# Nanobody variants against ribosomal protein uL6

The target is large ribosomal subunit protein uL6 from Caldisericota.

Target sequence: MSRIGKMPIPIPQGVTVNILDGNVVEVKGPKGALKKEFHPEMKIEIVDNAIVVKRNSDKPFYKALHGTTRALLNNMVVGVTKGFSKRLIINEKTYKGEVKGRKVQFELGYSHPILMDIPEGLNVTIEGQVITVSGIDKEAVGAFAQKIRHLRKVDPYKVKGIIYEGEKIRRKAGKTVASGK

Starting nanobody, numbered sequentially along the chain: DVQLVESGGGLVQPGGSLRLSCAASGFTFSTYNMGWFRQAPGKEREFIGAIDGSDGSTYYADSEQGRFTISRDNSKNTLYLQMNSLRPEDTAVYYCAKSSSGGTIYFGVPGYTYWGQGTLVTVSS

Every structure and outcome here comes from computation, and none from measurement.

## CDR3 and position 59 of CDR2

The starting nanobody, our first reference, has no reliable modelled pose, so the contacts of its CDR3 residue Gly111 are unknown. Does the Gly111→Gln design bind better or worse?

Worse: predicted binding drops, and the start remains the reference. This design cannot be placed reliably either, so contacts offer no explanation.

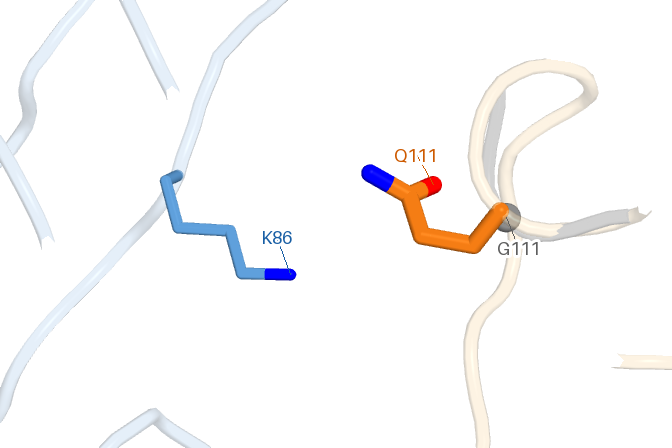
Gly111→Gln near target Lys86, with the old binder laid onto the new pose, the old residue in gray, the new in orange and the target's in blue. Each close-up shows one of several predicted models, with close polar atoms joined by dashes; only those that persist from model to model count as bonds in the text.

The binder's Ser100, also in CDR3, likewise has no contacts that can be assigned. Can Ser100→Gly out-bind the reference?

Yes, it is predicted to, and it becomes the reference. The binder now takes a defined pose, with the Gly100 backbone hydrogen-bonded to target Glu120. The serine's polar side chain may have hindered that approach.

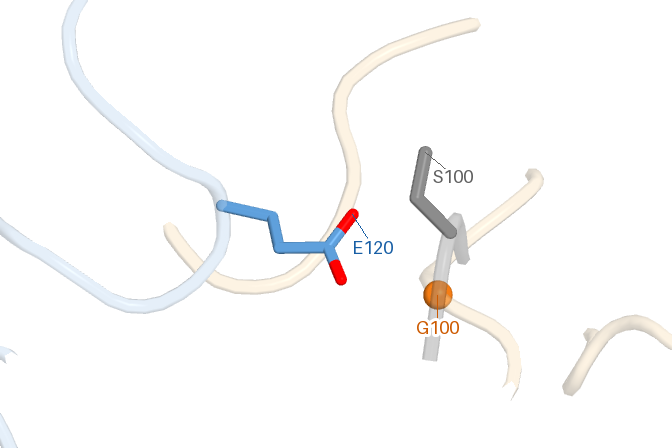
Ser100→Gly beside target Glu120.

In CDR2, the binder's Tyr59 hydrogen-bonds to target Glu26 and rests against Glu26 and Ala33. Gain, loss or no change from Tyr59→Ile?

A large predicted loss. No dependable pose remains. Isoleucine has neither the hydroxyl nor the flat ring, so it probably cannot bridge these strand residues as tyrosine does.

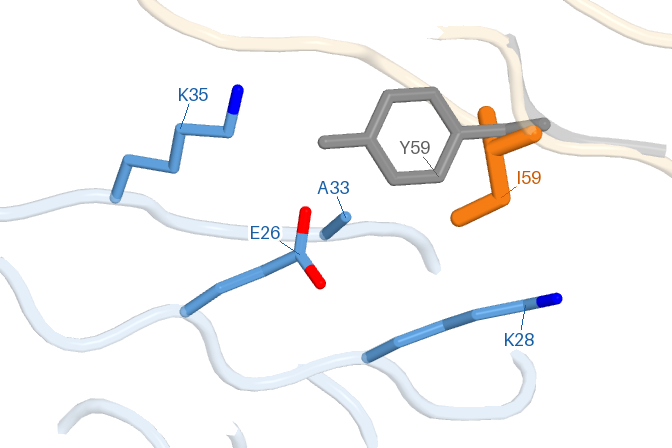
Tyr59→Ile with target Glu26, Lys28, Ala33 and Lys35.

In the current reference, Gly111 just grazes target Glu120 and Gly121. Is binding preserved with Gly111→Ser?

No, predicted binding is greatly reduced. The binder's placement becomes uncertain, suggesting that this spot has no room for a side chain or needs a backbone shape that glycine adopts most easily.

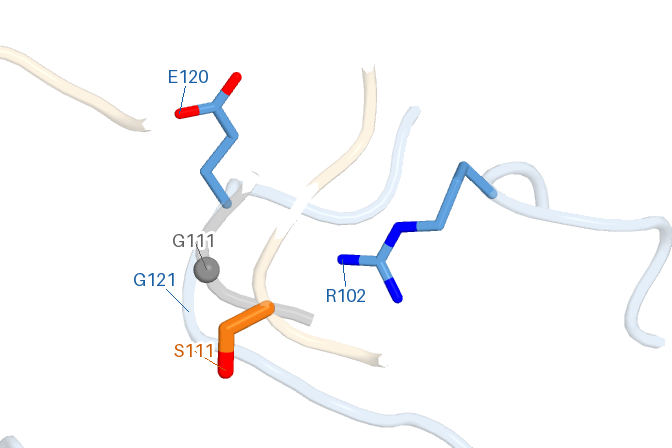
Gly111→Ser with target Arg102, Glu120 and Gly121.

## The flanks of CDR3 and the CDR2 tyrosine

The binder's Ser99, early in CDR3, makes only faint contact with target Glu120. What is the expected outcome of Ser99→Gly?

Binding is likely improved, and the swap joins Gly100 in the reference. Gly99 still only brushes Glu120, and the binder's Pro110 stops packing against target Gly121, so the contacts do not explain the gain.

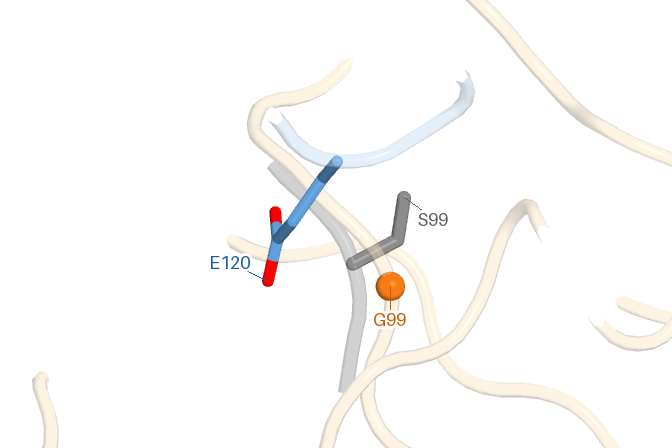
Ser99→Gly beside target Glu120.

Next door, the binder's Lys98 forms a salt bridge with target Glu120. Weaker or stronger with Lys98→Tyr?

Weaker, as modelled. Tyrosine hardly engages Glu120, although the binder's Pro110 gains contact with target Asn123. Losing the charge pair probably costs more than that packing returns.

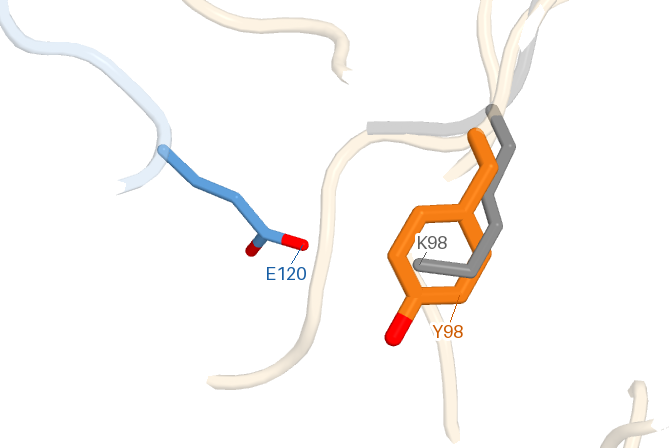
Lys98→Tyr beside target Glu120.

The binder's Tyr59 now lies against target Glu26, Lys28 and Ala33, still hydrogen-bonded to Glu26. Would a Tyr59→Leu design bind better or worse than the reference?

Far worse, by prediction. Like isoleucine, leucine leaves the complex without a trustworthy pose. Hydrophobic bulk alone seems insufficient, though neither swap separates the ring's contribution from the hydroxyl's.

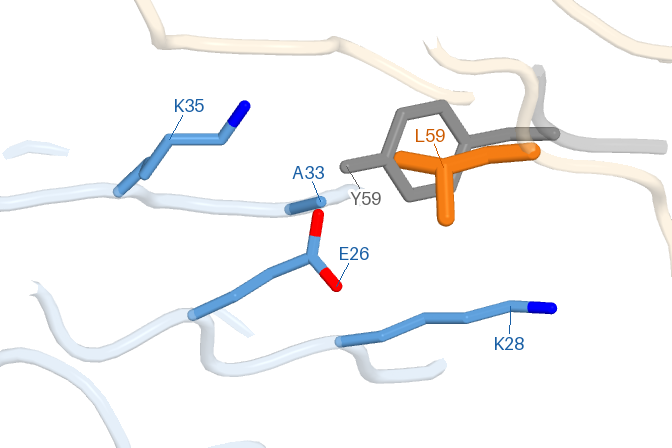
Tyr59→Leu with target Glu26, Lys28, Ala33 and Lys35.

The binder's Gly100 hydrogen-bonds through its backbone to target Glu120. Can Gly100→Asn out-bind the reference?

No, its predicted binding falls short. The hydrogen bond disappears, leaving only a glancing contact with Glu120. Taken with serine, this suggests that small polar side chains fit poorly here.

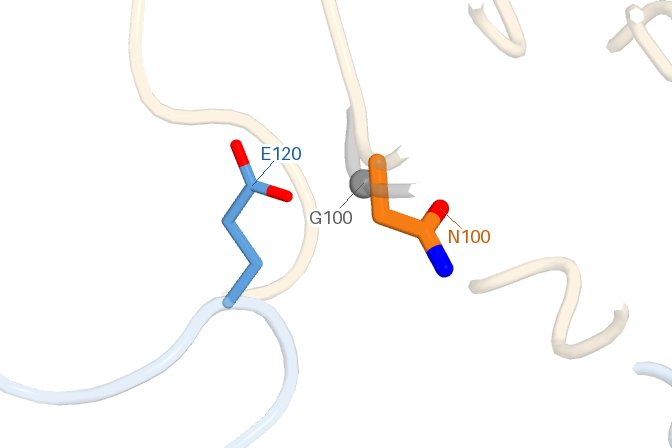
Gly100→Asn beside target Glu120.

With Gly99 in place, the binder's Gly111 lightly touches only target Gly121. Gain, loss or no change from Gly111→Ser in this setting?

A large computed loss. Again no clear pose emerges, so the swap at position 99 does not appear to relieve the constraint at 111.

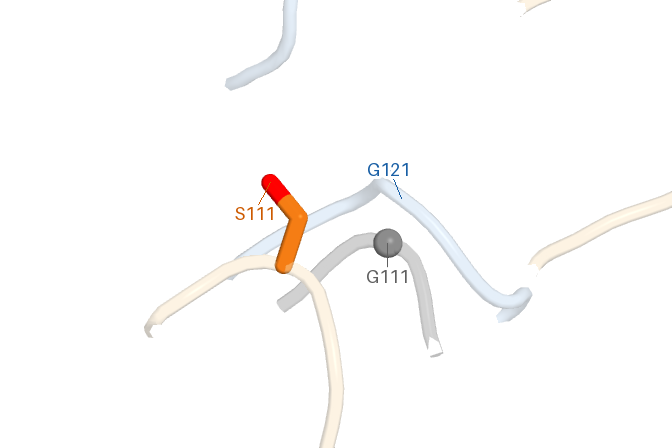
Gly111→Ser beside target Gly121.

## The middle of CDR3 and the CDR2 aspartates

The binder's Tyr106 sits against target Gly121 and Ile136, both in loops. Is binding preserved with Tyr106→Phe?

No, it is predicted to be reduced. Phenylalanine meets the same two residues, so the contacts show no cause. The missing hydroxyl may matter because it can offer a polar partner to nearby target backbone.

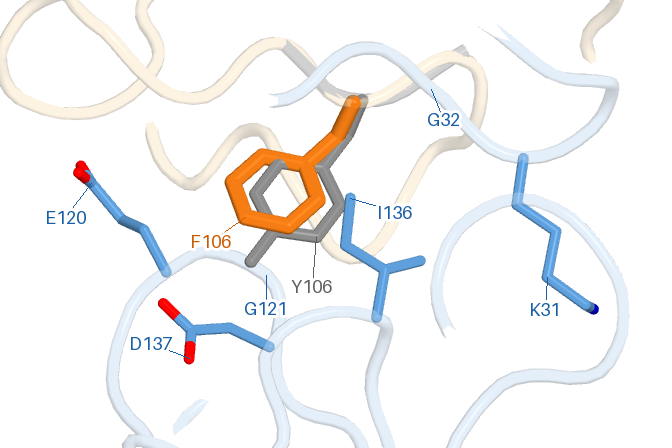
Tyr106→Phe with target Lys31, Gly32, Glu120, Gly121, Ile136 and Asp137.

The binder's Gly103 shares a backbone-to-backbone hydrogen bond with Lys35 in a target strand. What should we expect from Gly103→Glu?

Binding is likely impaired relative to the reference. Glutamate loses that bond and merely skims target Ala33 through Lys36. Elsewhere, the binder's Phe107 gains packing with target Ala33, and its Pro110 backbone gains a hydrogen bond to target Arg102. The added side chain plausibly shifts the loop out of its pairing with the strand.

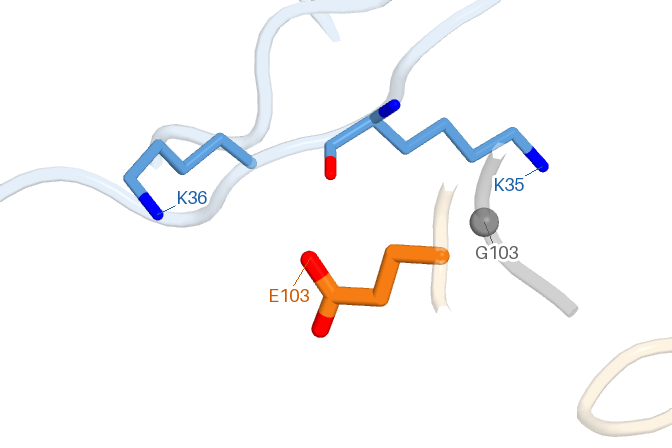
Gly103→Glu with target Lys35 and Lys36.

In CDR2, Asp52 makes a salt bridge with target Lys35. Is the binder weaker or stronger with Asp52→Thr?

Weaker, in the prediction. Threonine finds no lasting target contact. The binder's Tyr59 also loses its packing with target Lys28, while its Thr113 gains contact with target Arg102. Removing a negative charge beside Lys35 is the likely cost.

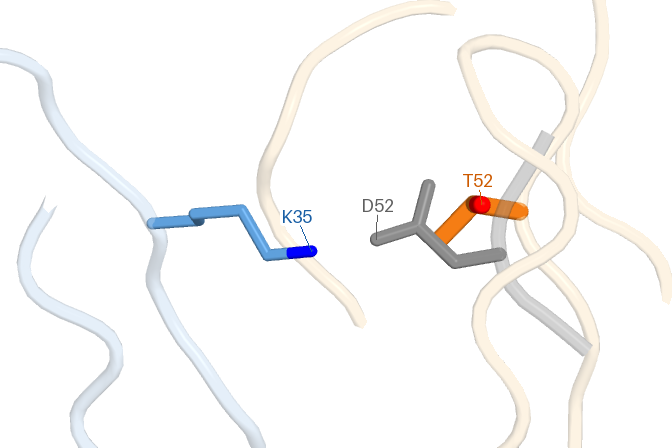
Asp52→Thr beside target Lys35.

The binder's Asp55 forms another salt bridge to the same lysine. Does Asp55→Glu bind better or worse than the reference?

Worse: computed binding drops. The salt bridge survives, so the contacts leave this unexplained. Perhaps the longer, more flexible side chain holds the charge in place less well.

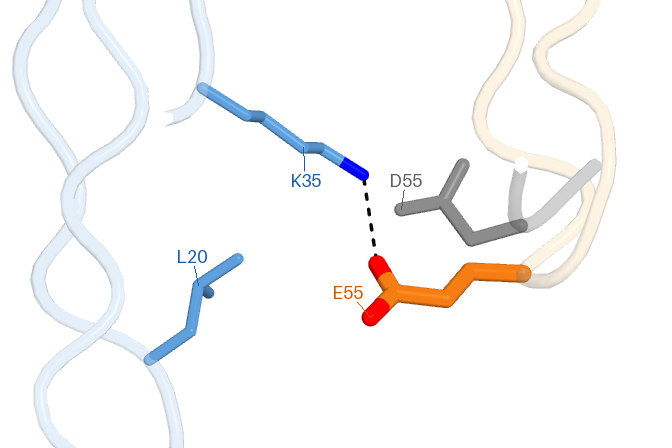
Asp55→Glu with target Leu20 and Lys35.

## CDR3 around target Gly121 and Leu34

The reference still carries Gly111, in marginal contact with target Gly121. Can Gly111→Lys out-bind it?

No, it is predicted to fall far short. The binder has no settled position on the target. Glutamine, serine and lysine all trail glycine here, which points to space or backbone shape more than to charge.

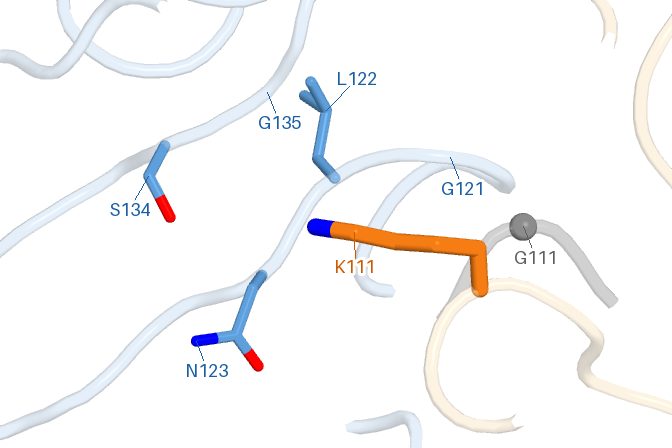
Gly111→Lys with target Gly121, Leu122, Asn123, Ser134 and Gly135.

The binder's Thr104 nestles against target Leu34 and Ile136. Gain, loss or no change from Thr104→Met?

Essentially no predicted change, so the reference keeps threonine. Methionine retains Leu34 and trades Ile136 for target Asp137, while the binder's Pro110 picks up target Asn123. These exchanges seem to balance.

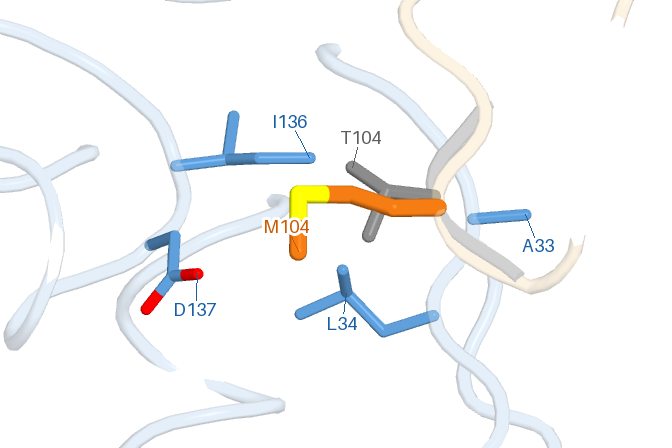
Thr104→Met with target Ala33, Leu34, Ile136 and Asp137.

The binder's Gly100 still offers its backbone hydrogen bond to target Glu120. Is binding preserved with Gly100→Pro?

It is predicted to be preserved and greatly improved, and this design becomes the reference. Proline has no backbone NH to donate, but it packs against target Glu120 and Gly121. The binder's Tyr106 gains hydrogen bonds to the backbones of target Gly121 and Ile136, and its Thr113 meets target Arg102, while its Pro110 loses a backbone hydrogen bond with Gly121. Unlike serine or asparagine, proline supplies a rigid, nonpolar ring, which may both fit this surface and hold CDR3 in a suitable shape.

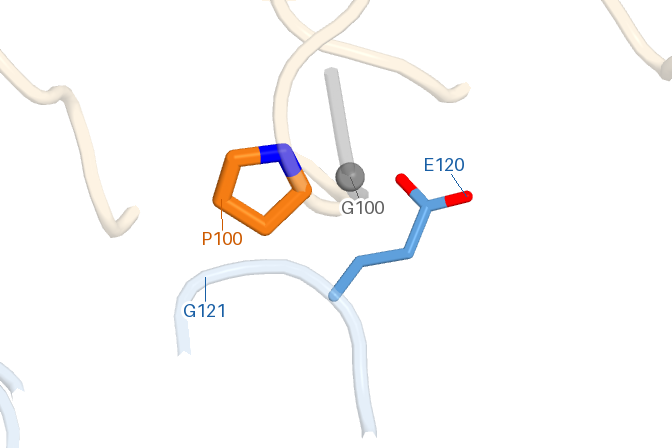
Gly100→Pro with target Glu120 and Gly121.

## The whole interface

The best design overall differs from the start by Ser99→Gly + Ser100→Pro and is predicted to bind far better, with a confidently modelled interface.

Its sequence: DVQLVESGGGLVQPGGSLRLSCAASGFTFSTYNMGWFRQAPGKEREFIGAIDGSDGSTYYADSEQGRFTISRDNSKNTLYLQMNSLRPEDTAVYYCAKGPSGGTIYFGVPGYTYWGQGTLVTVSS

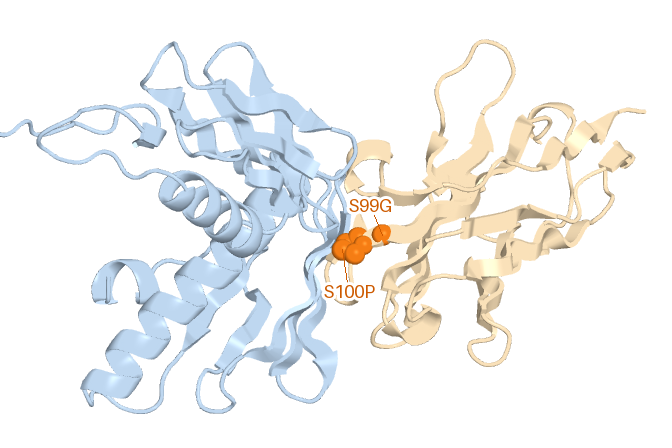
The final complex, with the target in pale blue, the binder in pale orange and Ser99→Gly + Ser100→Pro as orange spheres.

Along the target's strands, the predictions favor a binder with short acidic side chains at 52 and 55, both paired with target Lys35. They also favor tyrosine at 59, which covers target Glu26, Lys28 and Ala33 and hydrogen-bonds to Glu26 and Lys35. Glycine at 103 pairs with the Lys35 backbone. The binder's Ile105 and Phe107 extend that pairing to target Ala33 and Lys31, and its Ser57 hydrogen-bonds to Lys35, though no swap tests these three.

Around target Glu120 and Gly121, the predictions favor a binder with a positive charge at 98, glycine at 99, proline at 100, tyrosine with its hydroxyl at 106 and glycine at 111. Position 104, against target Leu34, accepts threonine or methionine about equally.

The swaps to avoid most are aliphatic replacements for Tyr59 and added side chains at 111. Smaller predicted penalties come from removing the charge at 52 or 98, lengthening Asp55, or placing a small polar side chain at 100, glutamate at 103 or phenylalanine at 106.